User: What chemical problem does this site on 5-formyltetrahydrofolate cyclo-ligase from Bacillota pose for a 65-residue minibinder?

Advisor: It mixes aromatic and aliphatic side chains with charges and exposed backbone, so a binder must cover greasy patches without stranding polar groups. All structures and binding effects here are computed, not measured.

User: The target sequence is: MTKKEARQQIKDKIKQLDKQYIKEADQAIFEQIKDLKEYKEAETIFCYASMENEVDTWPLIALTLEQGKTVGVPLCIGKGIMEIRQIQTLADFEKGAYGIMEPSKQCKVLPKEQIDMAVIPCVGADREGHRLGHGAGFYDRFLQGTQFPKIMICYRELLLDKVPTEEHDILMDRVIYDR

The starting binder is: MTEEELKKRIEDLKYKVNKHEIALWMIEVDYIPGFEDKEELRKNLEIFLEDYKEQLKEAEKKLNQ

Predicted starting complex, target first:
Amino acid sequence: MTKKEARQQIKDKIKQLDKQYIKEADQAIFEQIKDLKEYKEAETIFCYASMENEVDTWPLIALTLEQGKTVGVPLCIGKGIMEIRQIQTLADFEKGAYGIMEPSKQCKVLPKEQIDMAVIPCVGADREGHRLGHGAGFYDRFLQGTQFPKIMICYRELLLDKVPTEEHDILMDRVIYDR
Amino acid sequence: MTEEELKKRIEDLKYKVNKHEIALWMIEVDYIPGFEDKEELRKNLEIFLEDYKEQLKEAEKKLNQ
Repeated sequence: MTKKEARQQIKDKIKQLDKQYIKEADQAIFEQIKDLKEYKEAETIFCYASMENEVDTWPLIALTLEQGKTVGVPLCIGKGIMEIRQIQTLADFEKGAYGIMEPSKQCKVLPKEQIDMAVIPCVGADREGHRLGHGAGFYDRFLQGTQFPKIMICYRELLLDKVPTEEHDILMDRVIYDR
Repeated sequence: MTEEELKKRIEDLKYKVNKHEIALWMIEVDYIPGFEDKEELRKNLEIFLEDYKEQLKEAEKKLNQ
């Protein structure tokens, strides 16, 4: 099975997921992340700002800000190129093109070297930590050469037995899903 | 408009042009999950992109006068 075929399978599956399942899975994943040793010890967290059909990260972003930790979120700056911007409050987010929430460009750039832990999205995952992304290269390019813990989050229903892998794919350190 | 204000407007327009180009590319590579009508989104992004490009061209022309 190719990555393209796997992405299509998962897109079809997402349409079938029950809203109550998604709500419970989002909560279960959030509870697991906040209890991680890596999270509790981290002072600086990179976390994606979830869109529809992604595991909901907004509660985690809010909690992290309340705890006085530094939160960095992605800002796309080129085709497959992103940088990380520090947010101080949820008001630092703006609607980009047609409802994509992104940090204001006035937010400070967060250097990769300051990240203690990252919460990573996927289209799908396997239990070994292989990530199936959208194929745009944002995370593959950004994560290259980084050493911080990479915590991938995924709905259990979207787990594959095996993600098709390529030479440059980066293995995630932990896969968290609703159990 | 002062030269400084014009330069700031040019930088803002360049940013908007870049963001719309990235968004169109995201549609092309199917990166934006959850949107119901990507064809309508694409058409609207193209309209705004062309408008920002025209504004940028005019602002750059004024700066060089």

Each candidate modifies the baseline, the best design so far. What about Ile22Tyr+Tyr31Met?

Advisor: Ile22, in the binder's first helix, rests against the target's Cys76, Ile77 and Gly78; Tyr31, in the binder's loop, meets the target's His134, Ala136 and Phe138. The pair is predicted to be strongly deleterious, with no reliable placement. Tyrosine may crowd the strand, while methionine lacks a flat ring.

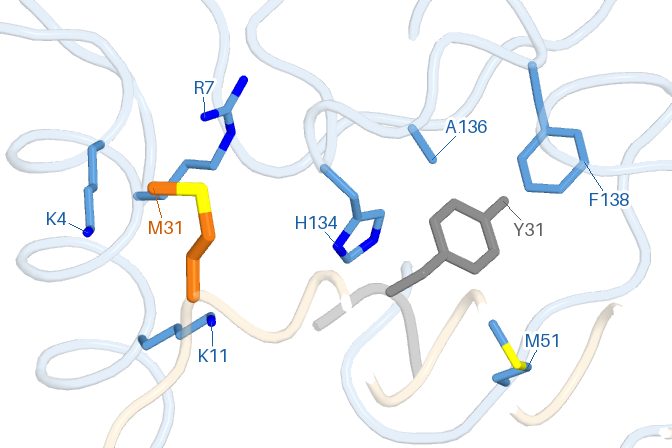
Tyr31Met, overlaid on the earlier pose near the target's His134, Ala136 and Phe138, with the old side chain gray, the new one orange and target residues blue. In every panel, a dashed line is a polar contact in that particular model; some don't hold up in repeat predictions, and the text doesn't count them.

User: And Val29Trp+Pro33Gln?

Advisor: Val29 grazes the target's His134 and Ala136, and Pro33 touches its Met51 and His134. The calculation heavily disfavors this candidate and settles on no clear arrangement. Tryptophan may be too bulky here.

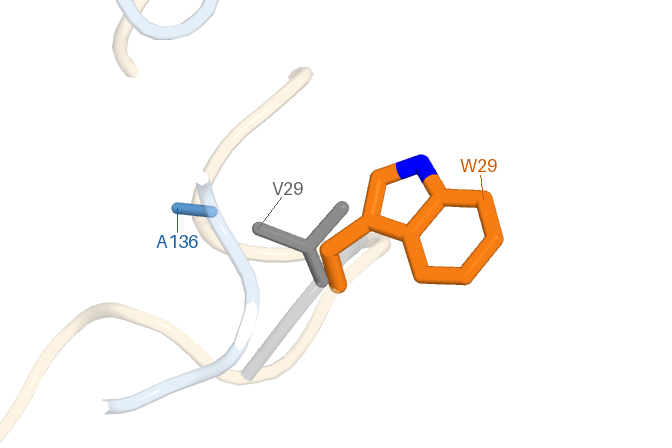
Val29Trp, overlaid on the earlier pose beside the target's Ala136.

User: What happens with Lys19Gln+Ile32Phe?

Advisor: Lys19 hydrogen-bonds to the target's Cys76 backbone and pairs with its Glu102; Ile32, in the loop, has no lasting contact. The modelled interface improves, making this the baseline. Gln19 keeps the hydrogen bond without the salt bridge, and Phe32 reaches the target's Met51 and Tyr98. Tyr31 gains a backbone hydrogen bond to the target's His134, and Pro33 now meets the target's Lys11. Extra nonpolar burial plausibly helps, though neither substitution is isolated.

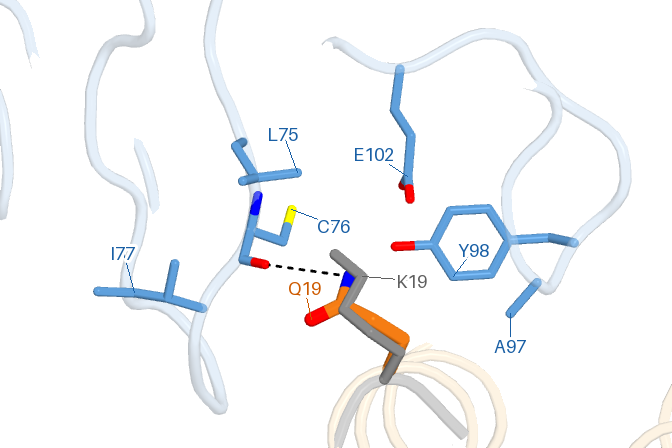
Lys19Gln near the target's Cys76 and Glu102.

User: How about Ala23Leu+Phe32His?

Advisor: Both binder residues touch the target's Tyr98, and Phe32 also its Met51. The change is predicted to be very damaging, leaving the binding geometry uncertain. Leucine may not fit alanine's space, and histidine may be too polar.

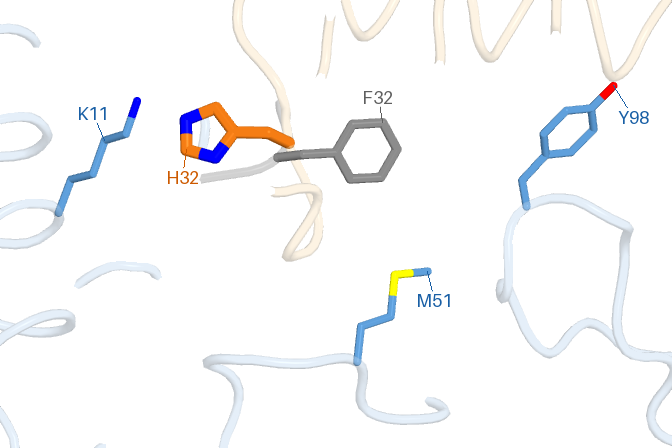
Phe32His near the target's Met51 and Tyr98.

User: And Glu11Gln+Trp25Met?

Advisor: The binder's Glu11 only brushes the target's Lys105, whereas Trp25, in the first helix, spans the target's Lys79, Gly80, Ala136 and Phe138. The modelled interaction gets much weaker, with no dependable pose. Losing the broad indole ring seems the likelier cause.

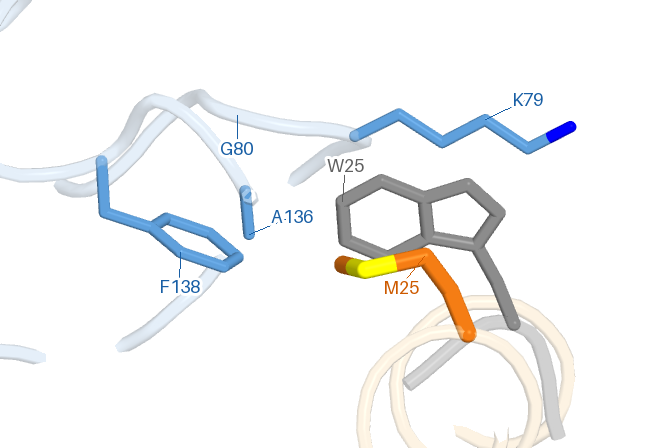
Trp25Met near the target's Lys79, Gly80, Ala136 and Phe138.

User: What of Tyr31Gln+Leu45Tyr?

Advisor: Tyr31 lies against the target's His134, Ala136 and Phe138; Leu45, in the second helix, touches its Ala97. The modelled interface deteriorates sharply, and no trustworthy complex emerges. Glutamine may cover the patch poorly, or tyrosine may overfill leucine's place.

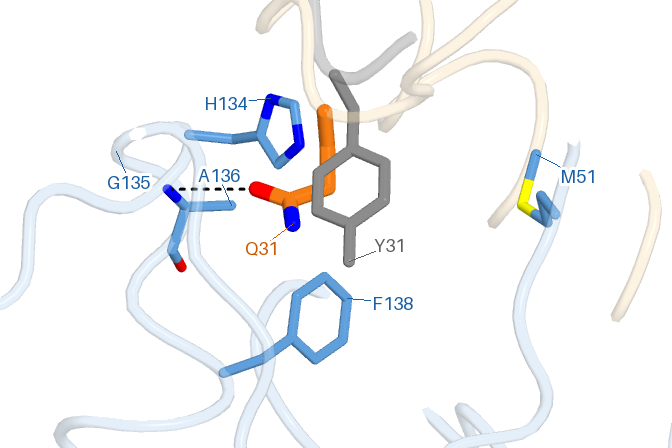
Tyr31Gln near the target's His134, Ala136 and Phe138.

User: What about Pro33Ala+Lys38Val?

Advisor: Pro33 contacts the target's Lys11, while Lys38, in the second helix, has no steady partner. This pair is predicted to be beneficial and is carried forward. Ala33 only skims that lysine and Val38 stays clear of the target, but Tyr31 now reaches the target's Met51, and the binder's Phe35 reaches both Met51 and Glu52. Perhaps the loop settles differently without proline's constraint.

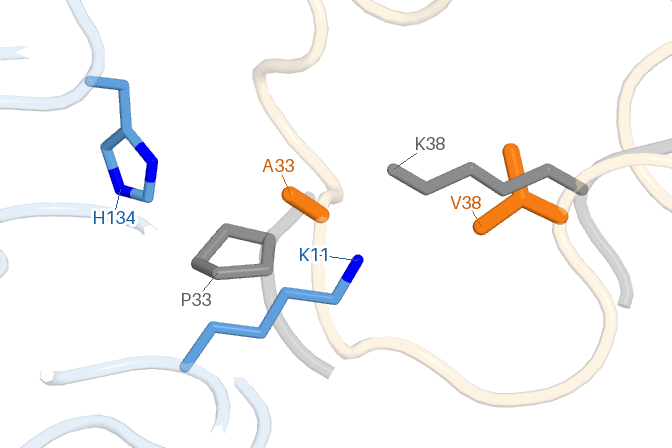
Pro33Ala+Lys38Val, with the target's Lys11 and His134.

User: And Trp25Asp+Phe32Glu?

Advisor: Trp25 covers the target's Lys79, Gly80, Ala136 and Phe138, and Phe32 leans on its Tyr98. The calculation strongly disfavors the pair and cannot place the binder reliably. Carboxylates are costly to remove from water and probably replace these rings badly.

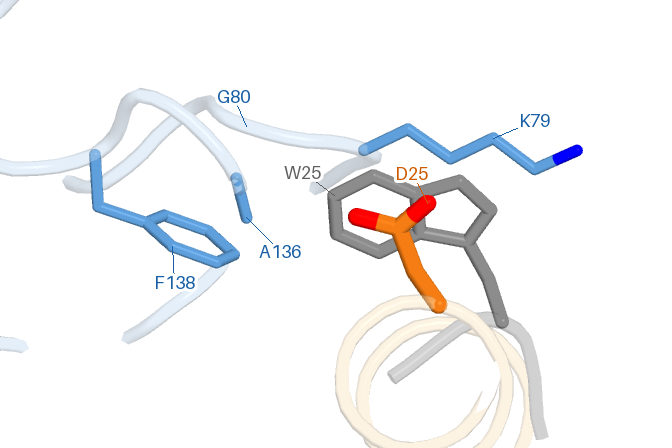
Trp25Asp near the target's Lys79 and Phe138.

User: How does Gln19Ile+Tyr31Leu fare?

Advisor: Gln19 bonds to the target's Cys76 backbone; Tyr31 touches its Met51, His134, Ala136 and Phe138. The predicted effect is severely deleterious, with the pose unresolved. Isoleucine's side chain cannot hydrogen-bond, and leucine offers less surface than tyrosine; either could matter.

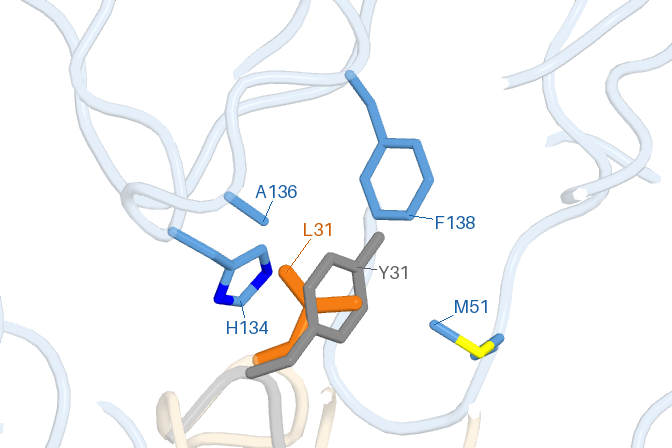
Tyr31Leu near the target's Met51, His134 and Phe138.

User: And Tyr31Glu+Phe32Met?

Advisor: Tyr31 occupies that same patch, and Phe32 meets the target's Tyr98. The modelled interaction becomes far weaker. Glu31 loses the target's Met51 but keeps the other contacts and adds a hydrogen bond to its Ala136 backbone. Met32 still touches the target's Tyr98, while Phe35 loses its contact with the target's Glu52. The new bond apparently cannot offset the lost aromatic packing.

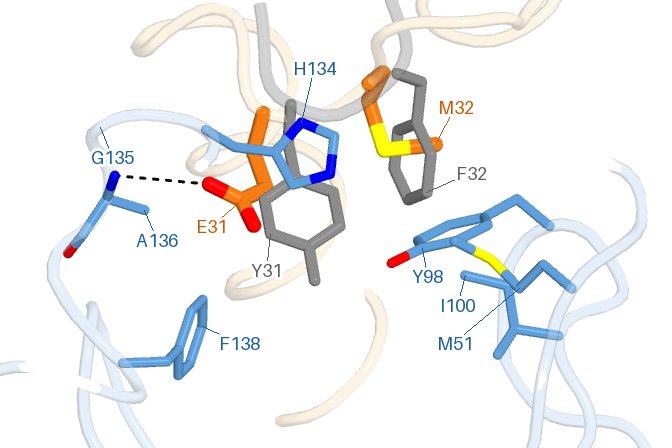
Tyr31Glu+Phe32Met near the target's Met51, Tyr98, His134 and Ala136.

User: What about Trp25Ser+Tyr31Leu?

Advisor: The two original rings share the target's Ala136 and Phe138. Replacing them is predicted to be highly damaging, and no convincing pose results. The smaller side chains probably leave that surface uncovered.

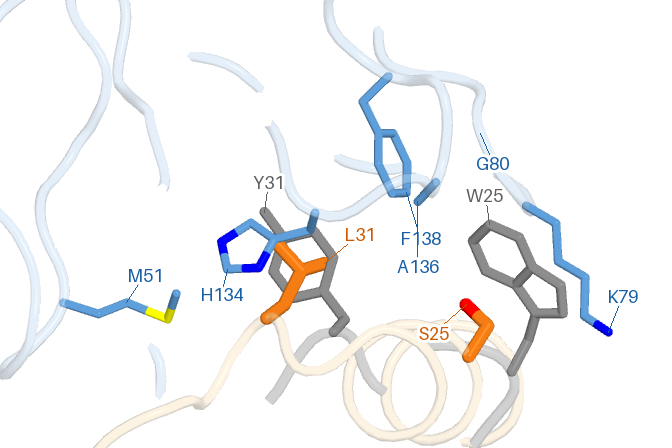
Trp25Ser+Tyr31Leu near the target's Lys79, His134, Ala136 and Phe138.

User: And Trp25Asp+Tyr31Met?

Advisor: Trp25 extends from that shared patch to the target's Lys79 and Gly80, and Tyr31 to its Met51 and His134. The modelled interface deteriorates greatly, with no well-defined arrangement. Any attraction between aspartate and the lysine seems insufficient to replace two rings.

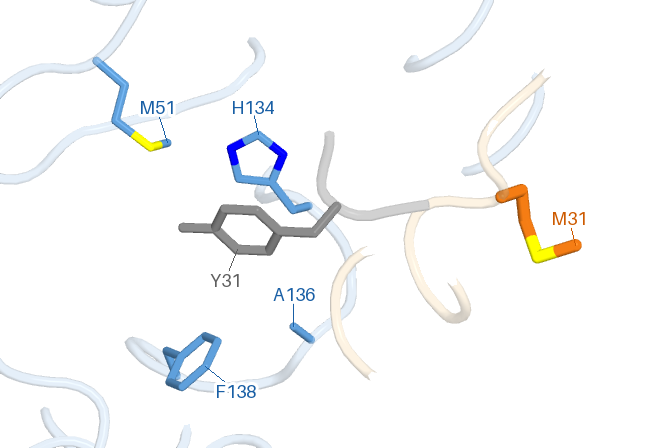
Tyr31Met, overlaid on the earlier pose near the target's Met51, His134 and Phe138.

User: What happens with Asn18Ile+Gln19Trp?

Advisor: These binder amides hydrogen-bond to the target's backbone at Ile77 and Cys76, respectively. The candidate is heavily disfavored by the calculation, and its placement is uncertain. Bulky hydrophobic groups may leave the strand's polar atoms unsatisfied.

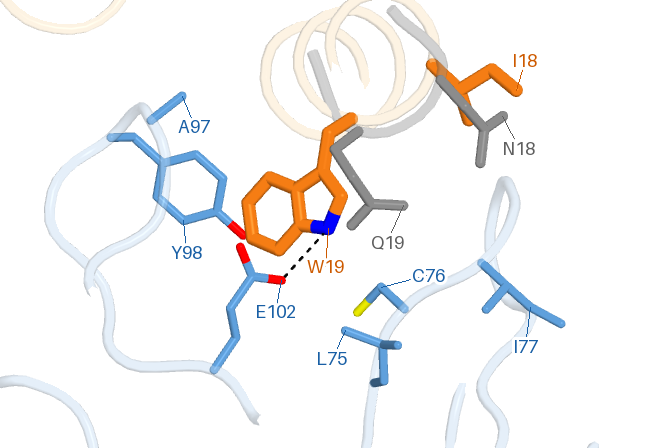
Asn18Ile+Gln19Trp near the target's Cys76 and Ile77.

User: And Leu41Asn+Asp51Ser?

Advisor: In the binder's second helix, Leu41 touches the target's Tyr98, and Asp51 makes no persistent contact. The pair is predicted to be advantageous and becomes the baseline. Asn41 keeps that contact and adds a hydrogen bond to the tyrosine, which the binder's Ile27 now also touches. Ser51 stays off the interface. The added bond is a plausible reason, though serine could contribute indirectly.

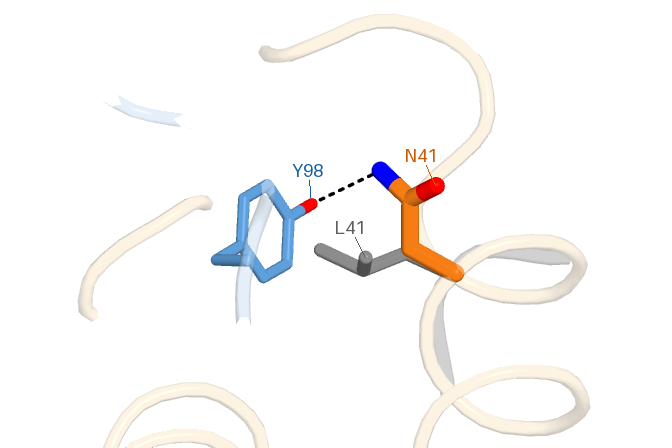
Leu41Asn beside the target's Tyr98.

User: How about Tyr31His+Leu45Phe?

Advisor: Tyr31 still covers the target's Met51, His134, Ala136 and Phe138, and Leu45 contacts its Ala97 and Tyr98. The modelled interaction weakens drastically, without a credible pose. Histidine's ring may be too small and polar, or phenylalanine's too large.

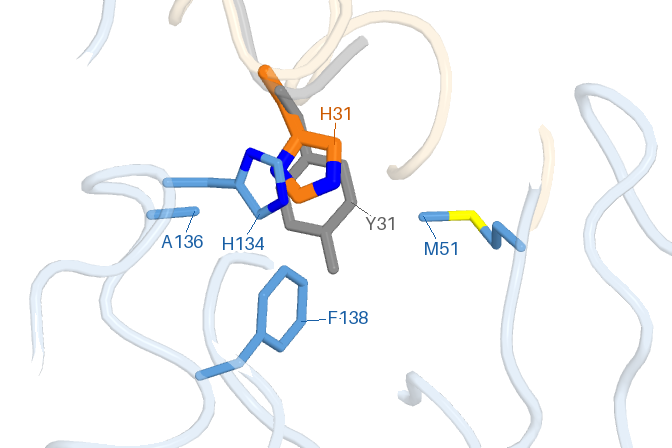
Tyr31His near the target's Met51, His134 and Phe138.

User: And Gln19Arg+Trp25Tyr?

Advisor: Gln19 bonds to the target's Cys76 backbone, and Trp25 spans its Lys79, Gly80, Ala136 and Phe138. This is predicted to be deleterious, so the baseline stands. Arg19 keeps the bond, touches the target's Leu75 and forms a salt bridge with its Glu102, but Tyr25 retains only Lys79 and Phe138. The binder's Met26 trades the target's Phe138 for Cys76, Val29 gains the target's Ala136 as Tyr31 loses it, and Asn18 loses its hydrogen bond. These losses seem to outweigh the gains.

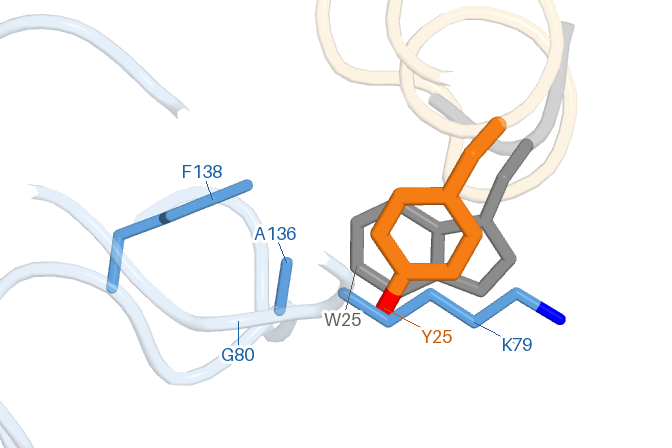
Trp25Tyr near the target's Lys79, Gly80, Ala136 and Phe138.

User: Which design is best overall?

Advisor: The one carrying Lys19Gln+Ile32Phe+Pro33Ala+Lys38Val+Leu41Asn+Asp51Ser, which has a confidently modelled interface and is predicted to be far better than the start.

Its sequence is: MTEEELKKRIEDLKYKVNQHEIALWMIEVDYFAGFEDVEENRKNLEIFLESYKEQLKEAEKKLNQ

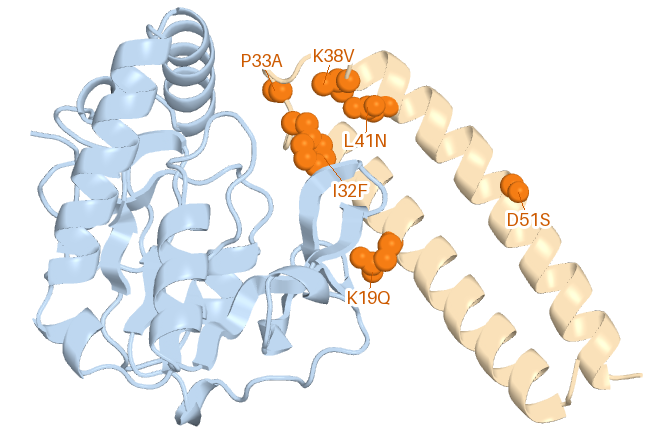
The final complex, with the target pale blue, the binder pale orange and side chains that differ from the start as orange spheres.

User: What does this target want from a binder?

Advisor: The predictions favor broad rings, Trp25 and Tyr31, over the target's Ala136 and Phe138, and hydrogen-bonding side chains, Asn18 and Gln19, along its Cys76 and Ile77 backbone, with Ile22 alongside. Around the target's Tyr98, they favor nonpolar Ile27, Phe32 and Leu45 with polar Asn41. The loop does well with Ala33, and Phe35 against the target's Met51.

They disfavor candidates that shrink or charge the rings at binder positions 25, 31 and 32, make 18 and 19 hydrophobic, or enlarge 22, 23, 29 or 45. Because substitutions come in pairs, each single-position preference remains an inference.